A protein surface that mixes exposed hydrophobic side chains with carboxylates poses a double problem: a binder must cover the nonpolar patches while compensating any charged group that it takes out of water. The site considered here, on a Roadblock/LAMTOR2 domain-containing protein from Methylococcales, was of this kind, and the binder was a nanobody (VHH). Every structure and outcome below reflects how a prediction model saw the interface, and none was measured in a laboratory.

The target sequence was: MYAKTLLHLKDLDNSSIDIEASILASTDGLVISTTLPFETAADNIGAICAGAFLLGHHTSKECVVGMLEQVSIKCKEKSIVITHAGEELILAVIIKPYTDYEQLNFNLKQSIEKIATVIG

The starting nanobody was: QVQLVESGGGSVQPGESLRLSCQASGRNPSLRRMAWYRQAPGKQRELVARITILDFTKYGDSAWGRFTISRDNTRNTVYLQMTSLNVEDTAVYYCNGPKTYLARLLGIGDYWGRGTQVTVSS

This is the structural model for those sequences.
């Protein structure tokens, strides 16, 4: 599981020079795999990203705006984009300033589909 | 510790509807998905429906098209709306909280309620 999902995260990172790292985690915050260089920080980052996505989900439900697709946290230097990866996983990416979000979303979708074949 | 308490069971006639409720109480730790199972006399326990924290649902073959699972996170309650009931739906219905990824690593078992009886008879 870990080695195969990590390969797909590396492929995702290589799909654009603007993608710096990616994290695959469960919605309860357990990191499945990640390309982050500092593994001790990865557990905390996975938990925070899962929490952010869950809060976005609760917000969309309370506001009756439909199923959450994506949470984007845009900061001055970088952004974090978080999407669900199947029913109980989230996929988060750390990106540089990015102007082609259609391509980003295509690459995310492709990576999620590949991960789904590994997870089952 | 989490306790799951089912309610809403009872006796009804074929074609009628019931809504079961499952309320989680106590400390409600990493319990992220909830399910309804049922067991008729002499049969194995079977999945009826389950719902994830993100509201993705899955239904067992016997429930498909007739039952709806939903949740109210503000009340820590999961519902099973049952319509078009028939005699074959007679069973004890159990609420269940399956393992999370972390619970799988730790070997923690599921939480189960005591069950609520649903009886469909004319």

Residues are numbered sequentially along each chain, without an antibody numbering scheme. Each mutant was made from, and compared with, the best design so far, called the template.

The first replacement, L54S in CDR2, was predicted to be strongly deleterious. The binder's Leu54 had rested against target Thr27 and the helical residues Phe53, Leu54 and His57. With serine, the nanobody could no longer be placed reliably, probably because a short, polar side chain could not cover this largely nonpolar patch.

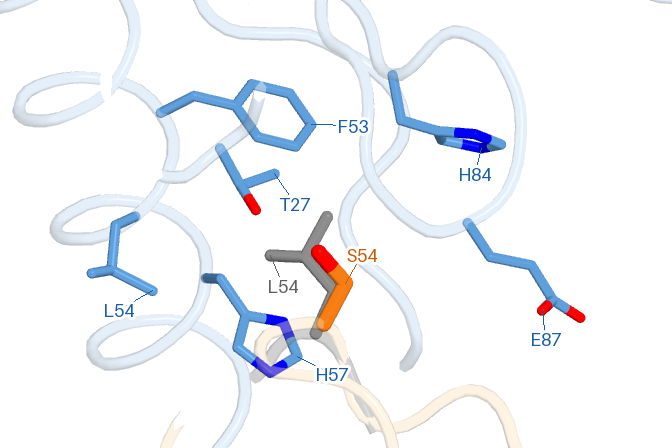
L54S is overlaid on the template's pose, with the old side chain gray, the new one orange and target residues, including Thr27, Phe53, Leu54 and His57, blue. Each close-up shows one of several predicted models, with close polar atoms joined by dashes; the text counts only contacts that most of the models share.

In CDR3, Y101S was predicted to be deleterious. The tyrosine had lain against target Ser26, Ile32, Glu88 and Leu89, whereas the mutant's binding geometry was uncertain. Serine kept a hydroxyl group but lacked the ring, which suggested that the ring's reach and nonpolar surface mattered.

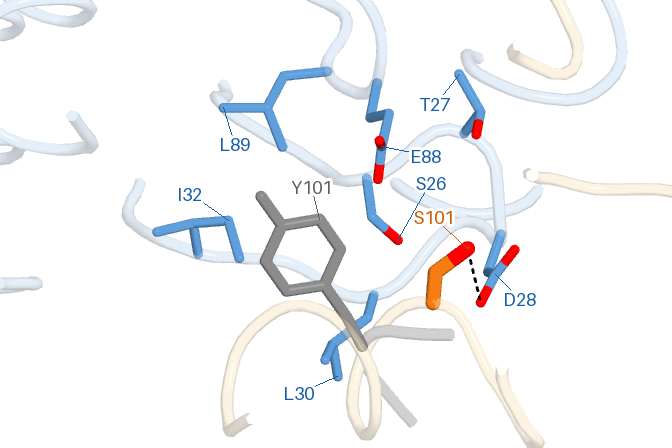
Y101S is shown with target residues including Ser26, Ile32, Glu88 and Leu89.

The prediction for R50F, in CDR2, was deleterious. The binder's Arg50 had formed a salt bridge with target Glu87, and the mutant gave no dependable model of the complex. Phenylalanine offers neither a charge nor a hydrogen-bond donor, so the carboxylate presumably lost its partner.

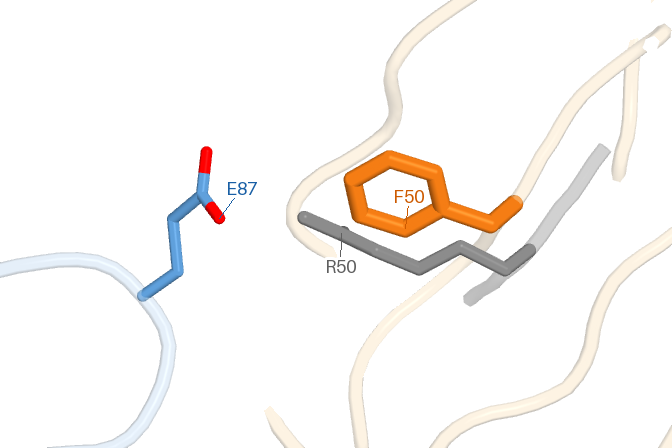
R50F is shown with target Glu87.

F56T, also in CDR2, was predicted to be strongly deleterious. The phenyl ring had contacted target His84 and Glu87, and without it the nanobody's position was poorly defined. A small, branched threonine probably could not reproduce the flat surface that a ring presents to a histidine and to the methylene groups of a glutamate.

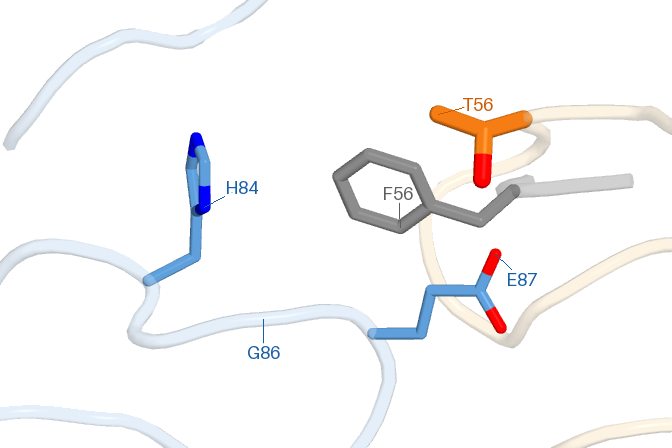
F56T is shown with target His84, Gly86 and Glu87.

The CDR3 mutant L102F was predicted to be deleterious. The leucine had only grazed target Asp28 and Leu30, yet the mutant could not be positioned with confidence. Such marginal contacts did not explain the result, although a rigid ring may have been hard to accommodate there.

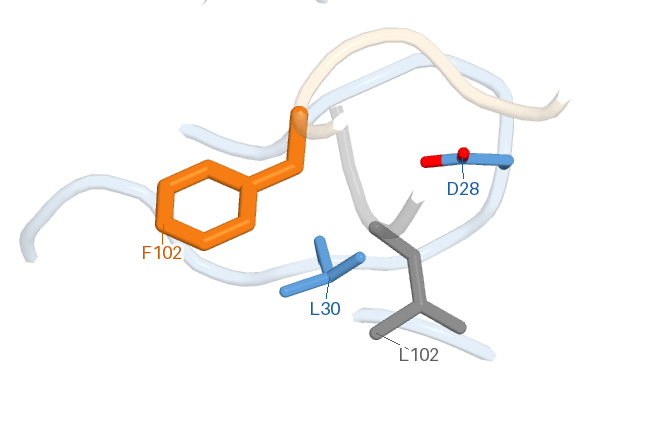
L102F is shown with target Asp28 and Leu30.

For R50N, the predicted effect was deleterious, and the arrangement of the complex was left in doubt. Asparagine can donate hydrogen bonds, but it is uncharged and much shorter than arginine. Taken with R50F, this suggested that pairing with target Glu87 depended on charge, reach or both.

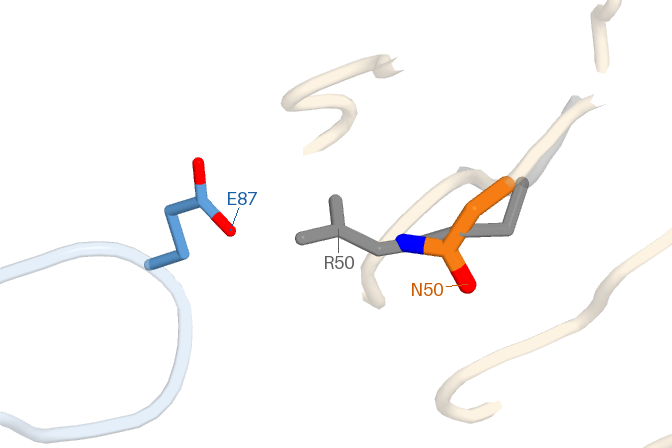
R50N is shown with target Glu87.

L102K was predicted to be beneficial, and this mutant became the template. Where leucine had skimmed the surface, lysine packed against target Leu30. Elsewhere, binder Thr52 gained a hydrogen bond to the backbone of target Glu87, and binder Thr100 came to rest on target Asp28. Lysine's flexible methylene chain can meet a hydrophobic neighbor while its amino group stays solvated, a combination that may have suited this acidic surface better than leucine or phenylalanine did.

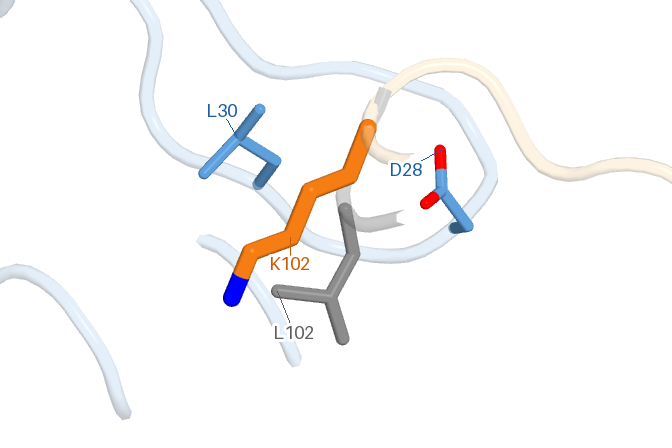
L102K is shown with target Asp28 and Leu30.

On the new template, Y101R was predicted to be deleterious. The tyrosine's packing gave way to a complex of uncertain geometry. Arginine is long and has a planar end, but its charge was probably ill suited to target Ile32 and Leu89, even with acidic residues nearby.

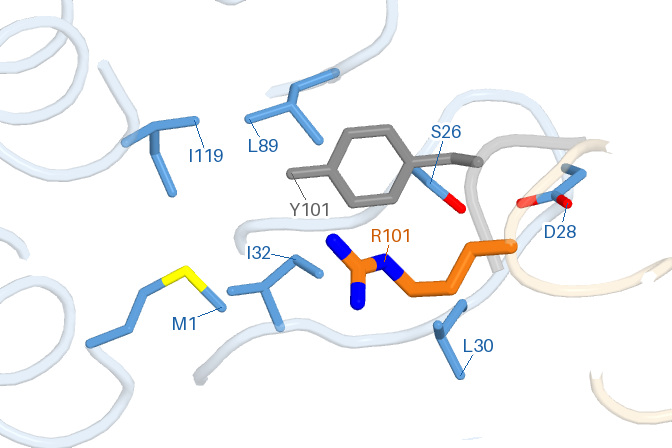
Y101R is shown with target residues including Ser26, Asp28, Ile32 and Leu89.

The replacement L54H was predicted to be strongly deleterious. In this template the binder's leucine touched target Thr27, Phe53 and His57, but with histidine no reliable placement emerged. Since histidine supplies the bulk that serine lacked, the position appeared to need leucine's hydrophobicity or shape as well.

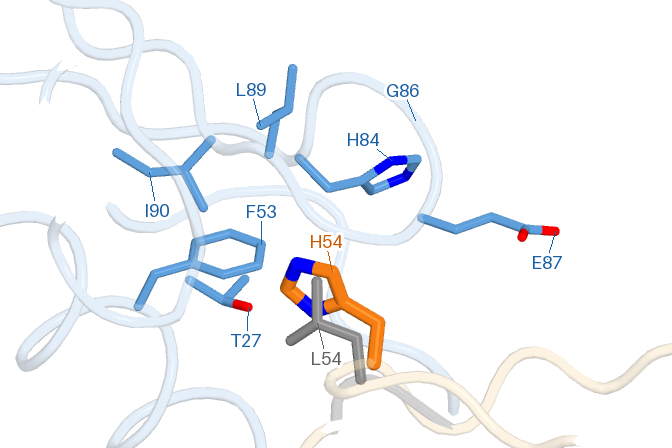
L54H is overlaid on the template's pose, with target residues including Thr27, Phe53, His84 and Glu87.

At the neighboring CDR2 position, I53W was predicted to be strongly deleterious. Isoleucine had sat against target Thr27 and Leu54, and the mutant had no well-defined binding mode. Both side chains are hydrophobic, so the likelier cause was the size and shape of the indole.

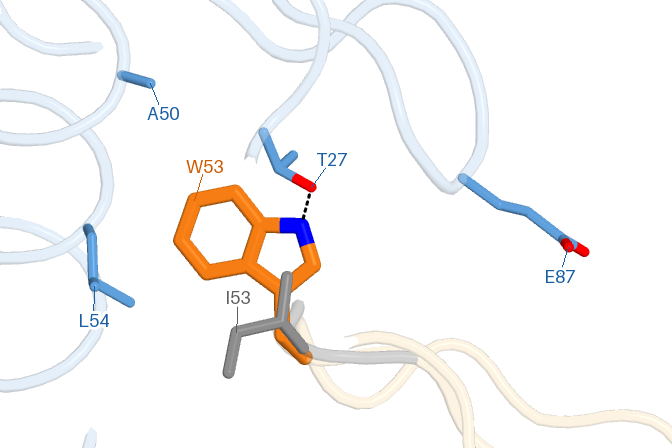
I53W is shown with target Thr27, Ala50, Leu54 and Glu87.

T100S, in CDR3, was predicted to be beneficial and was carried forward alongside L102K. Threonine had packed against target Asp28, which serine only brushed. Binder Arg32 gained contact with target Thr27, while binder Thr52 lost contact with target Glu88. Removing a methyl group may have let the loops settle differently, but these exchanges did not clearly account for the gain.

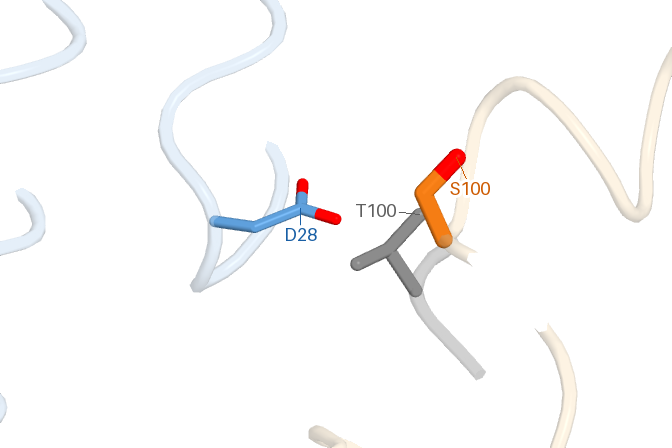
T100S is shown with target Asp28.

In CDR1, R32M was predicted to be beneficial, so it too entered the template. Arginine had lain along target Thr27 and Asp28 without forming a salt bridge. Methionine instead met target Glu88, which binder Tyr101 ceased to touch. One possible reading was that arginine had paid a desolvation cost for an unpaired charge, which an uncharged side chain avoided.

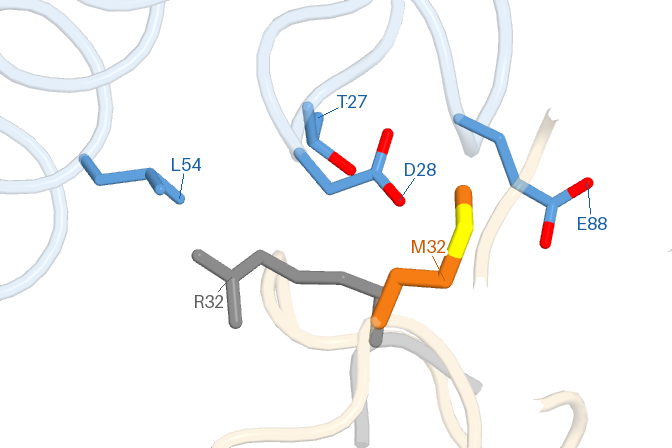
R32M is shown with target Thr27, Asp28, Leu54 and Glu88.

The mutant L54W was predicted to be strongly deleterious. Leucine's fit against target Thr27, Phe53, Leu54 and His57 was replaced by an unreliable model, plausibly because tryptophan was too large. Together, serine, histidine and tryptophan pointed to a space suited to a medium-sized aliphatic side chain.

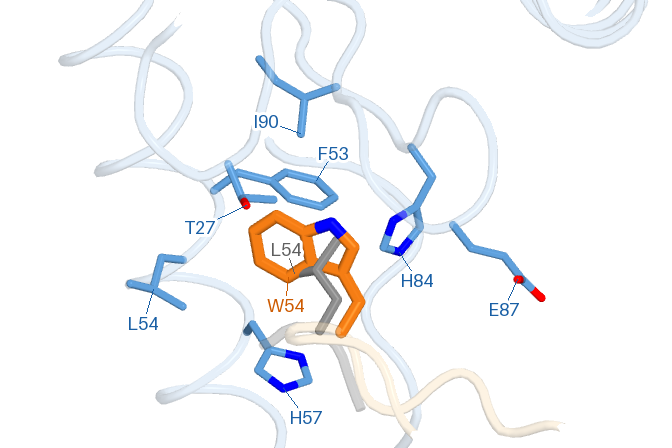
L54W is shown with target residues including Thr27, Phe53, Leu54 and His57.

Y101R, made again on the current template, was predicted to be strongly deleterious. Here the tyrosine had packed against target Ser26, Ile32 and Leu89 and made a backbone hydrogen bond to target Asp28. Arginine again left the nanobody's position unresolved, consistent with a mismatch between its charge and the nonpolar patch. The larger penalty may have reflected a template with more to lose.

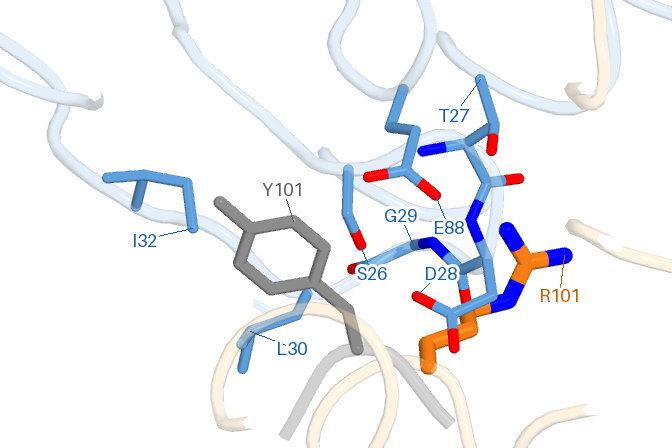
Y101R is overlaid on the template's pose, with target residues including Ser26, Asp28, Ile32 and Glu88.

For F56K, the prediction was strongly deleterious. The ring had covered target His84 and Glu87, and although lysine might in principle have paired with the glutamate, no trustworthy complex was obtained. As with threonine, the loss of a broad hydrophobic face seemed the likely cause.

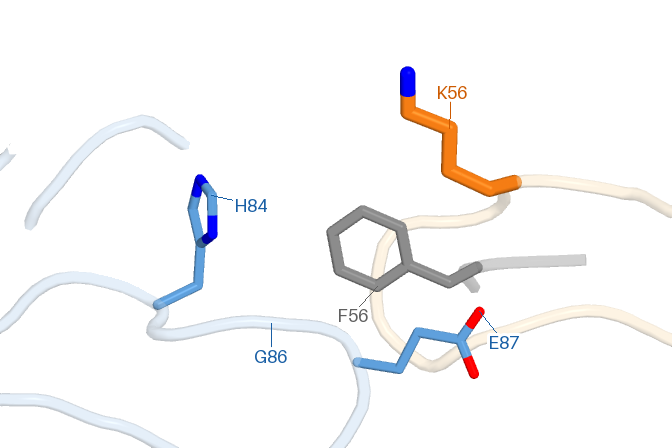
F56K is shown with target His84, Gly86 and Glu87.

M32P was predicted to be neutral, and the template kept its methionine. Proline gave up the contact with target Glu88 and lay only lightly against target Thr27 and Asp28, while binder Tyr101 regained its contact with that glutamate. This tolerance suggested that the benefit of R32M had owed more to removing arginine than to methionine's own packing.

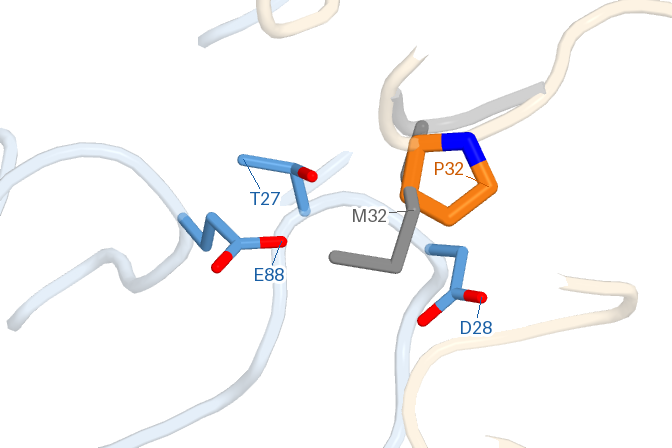
M32P is shown with target Thr27, Asp28 and Glu88.

The adjacent CDR1 replacement, R33L, was predicted to be strongly deleterious. Arginine had formed a salt bridge with target Glu88, whereas leucine made no persistent contact with the target. Binder Met32 also lost its hold on that glutamate, and binder Tyr101 lost its backbone hydrogen bond to target Asp28. New interactions did not compensate: binder Ser100 packed against and hydrogen-bonded to target Asp28, and binder Tyr101 touched target Glu88. The salt bridge may therefore have helped to organize the surrounding loops.

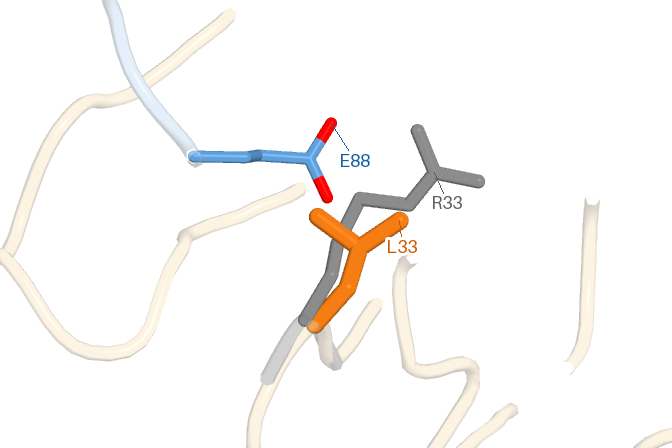
R33L is shown with target Glu88.

The best design overall carried R32M, T100S and L102K. Together these replacements were predicted to be strongly beneficial relative to the starting nanobody, and the interface was modelled with confidence.

Its sequence was: QVQLVESGGGSVQPGESLRLSCQASGRNPSLMRMAWYRQAPGKQRELVARITILDFTKYGDSAWGRFTISRDNTRNTVYLQMTSLNVEDTAVYYCNGPKSYKARLLGIGDYWGRGTQVTVSS

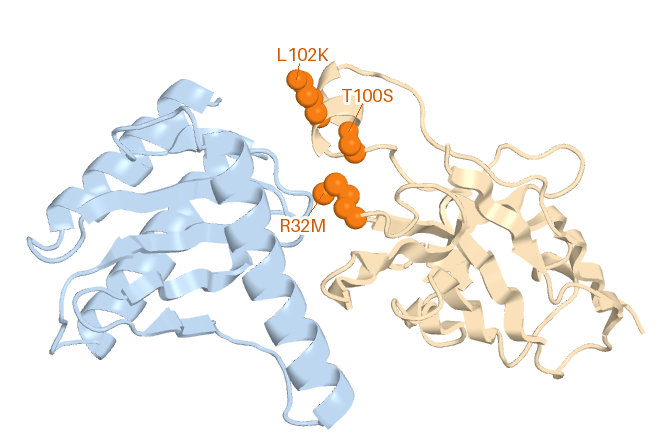
The final complex is shown with the target pale blue, the binder pale orange and the side chains changed by R32M, T100S and L102K as orange spheres.

For this target, the predictions favored a binder with closely fitted hydrophobic side chains flanked by specific charge pairs. Packing was carried by the binder's aliphatic Ile53 and Leu54 against the target helix and Thr27, its aromatic Phe56 against target His84 and Glu87, and its aromatic Tyr101 against target Ile32 and Leu89. Long, cationic side chains were favored at binder positions 33 and 50, opposite target Glu88 and Glu87 respectively. The final model also joined binder Arg104 to target Glu88, binder Asp55 to target His57 and Lys61, and framework Arg71 to target Lys61, although no mutant tested these positions.

Predicted gains lay at more lightly engaged binder positions, with lysine at 102, serine at 100 and an uncharged residue at 32. The predictions disfavored removing either tested salt bridge, placing small polar or charged side chains at the main packing positions, and introducing bulky rings at binder positions 53, 54 or 102.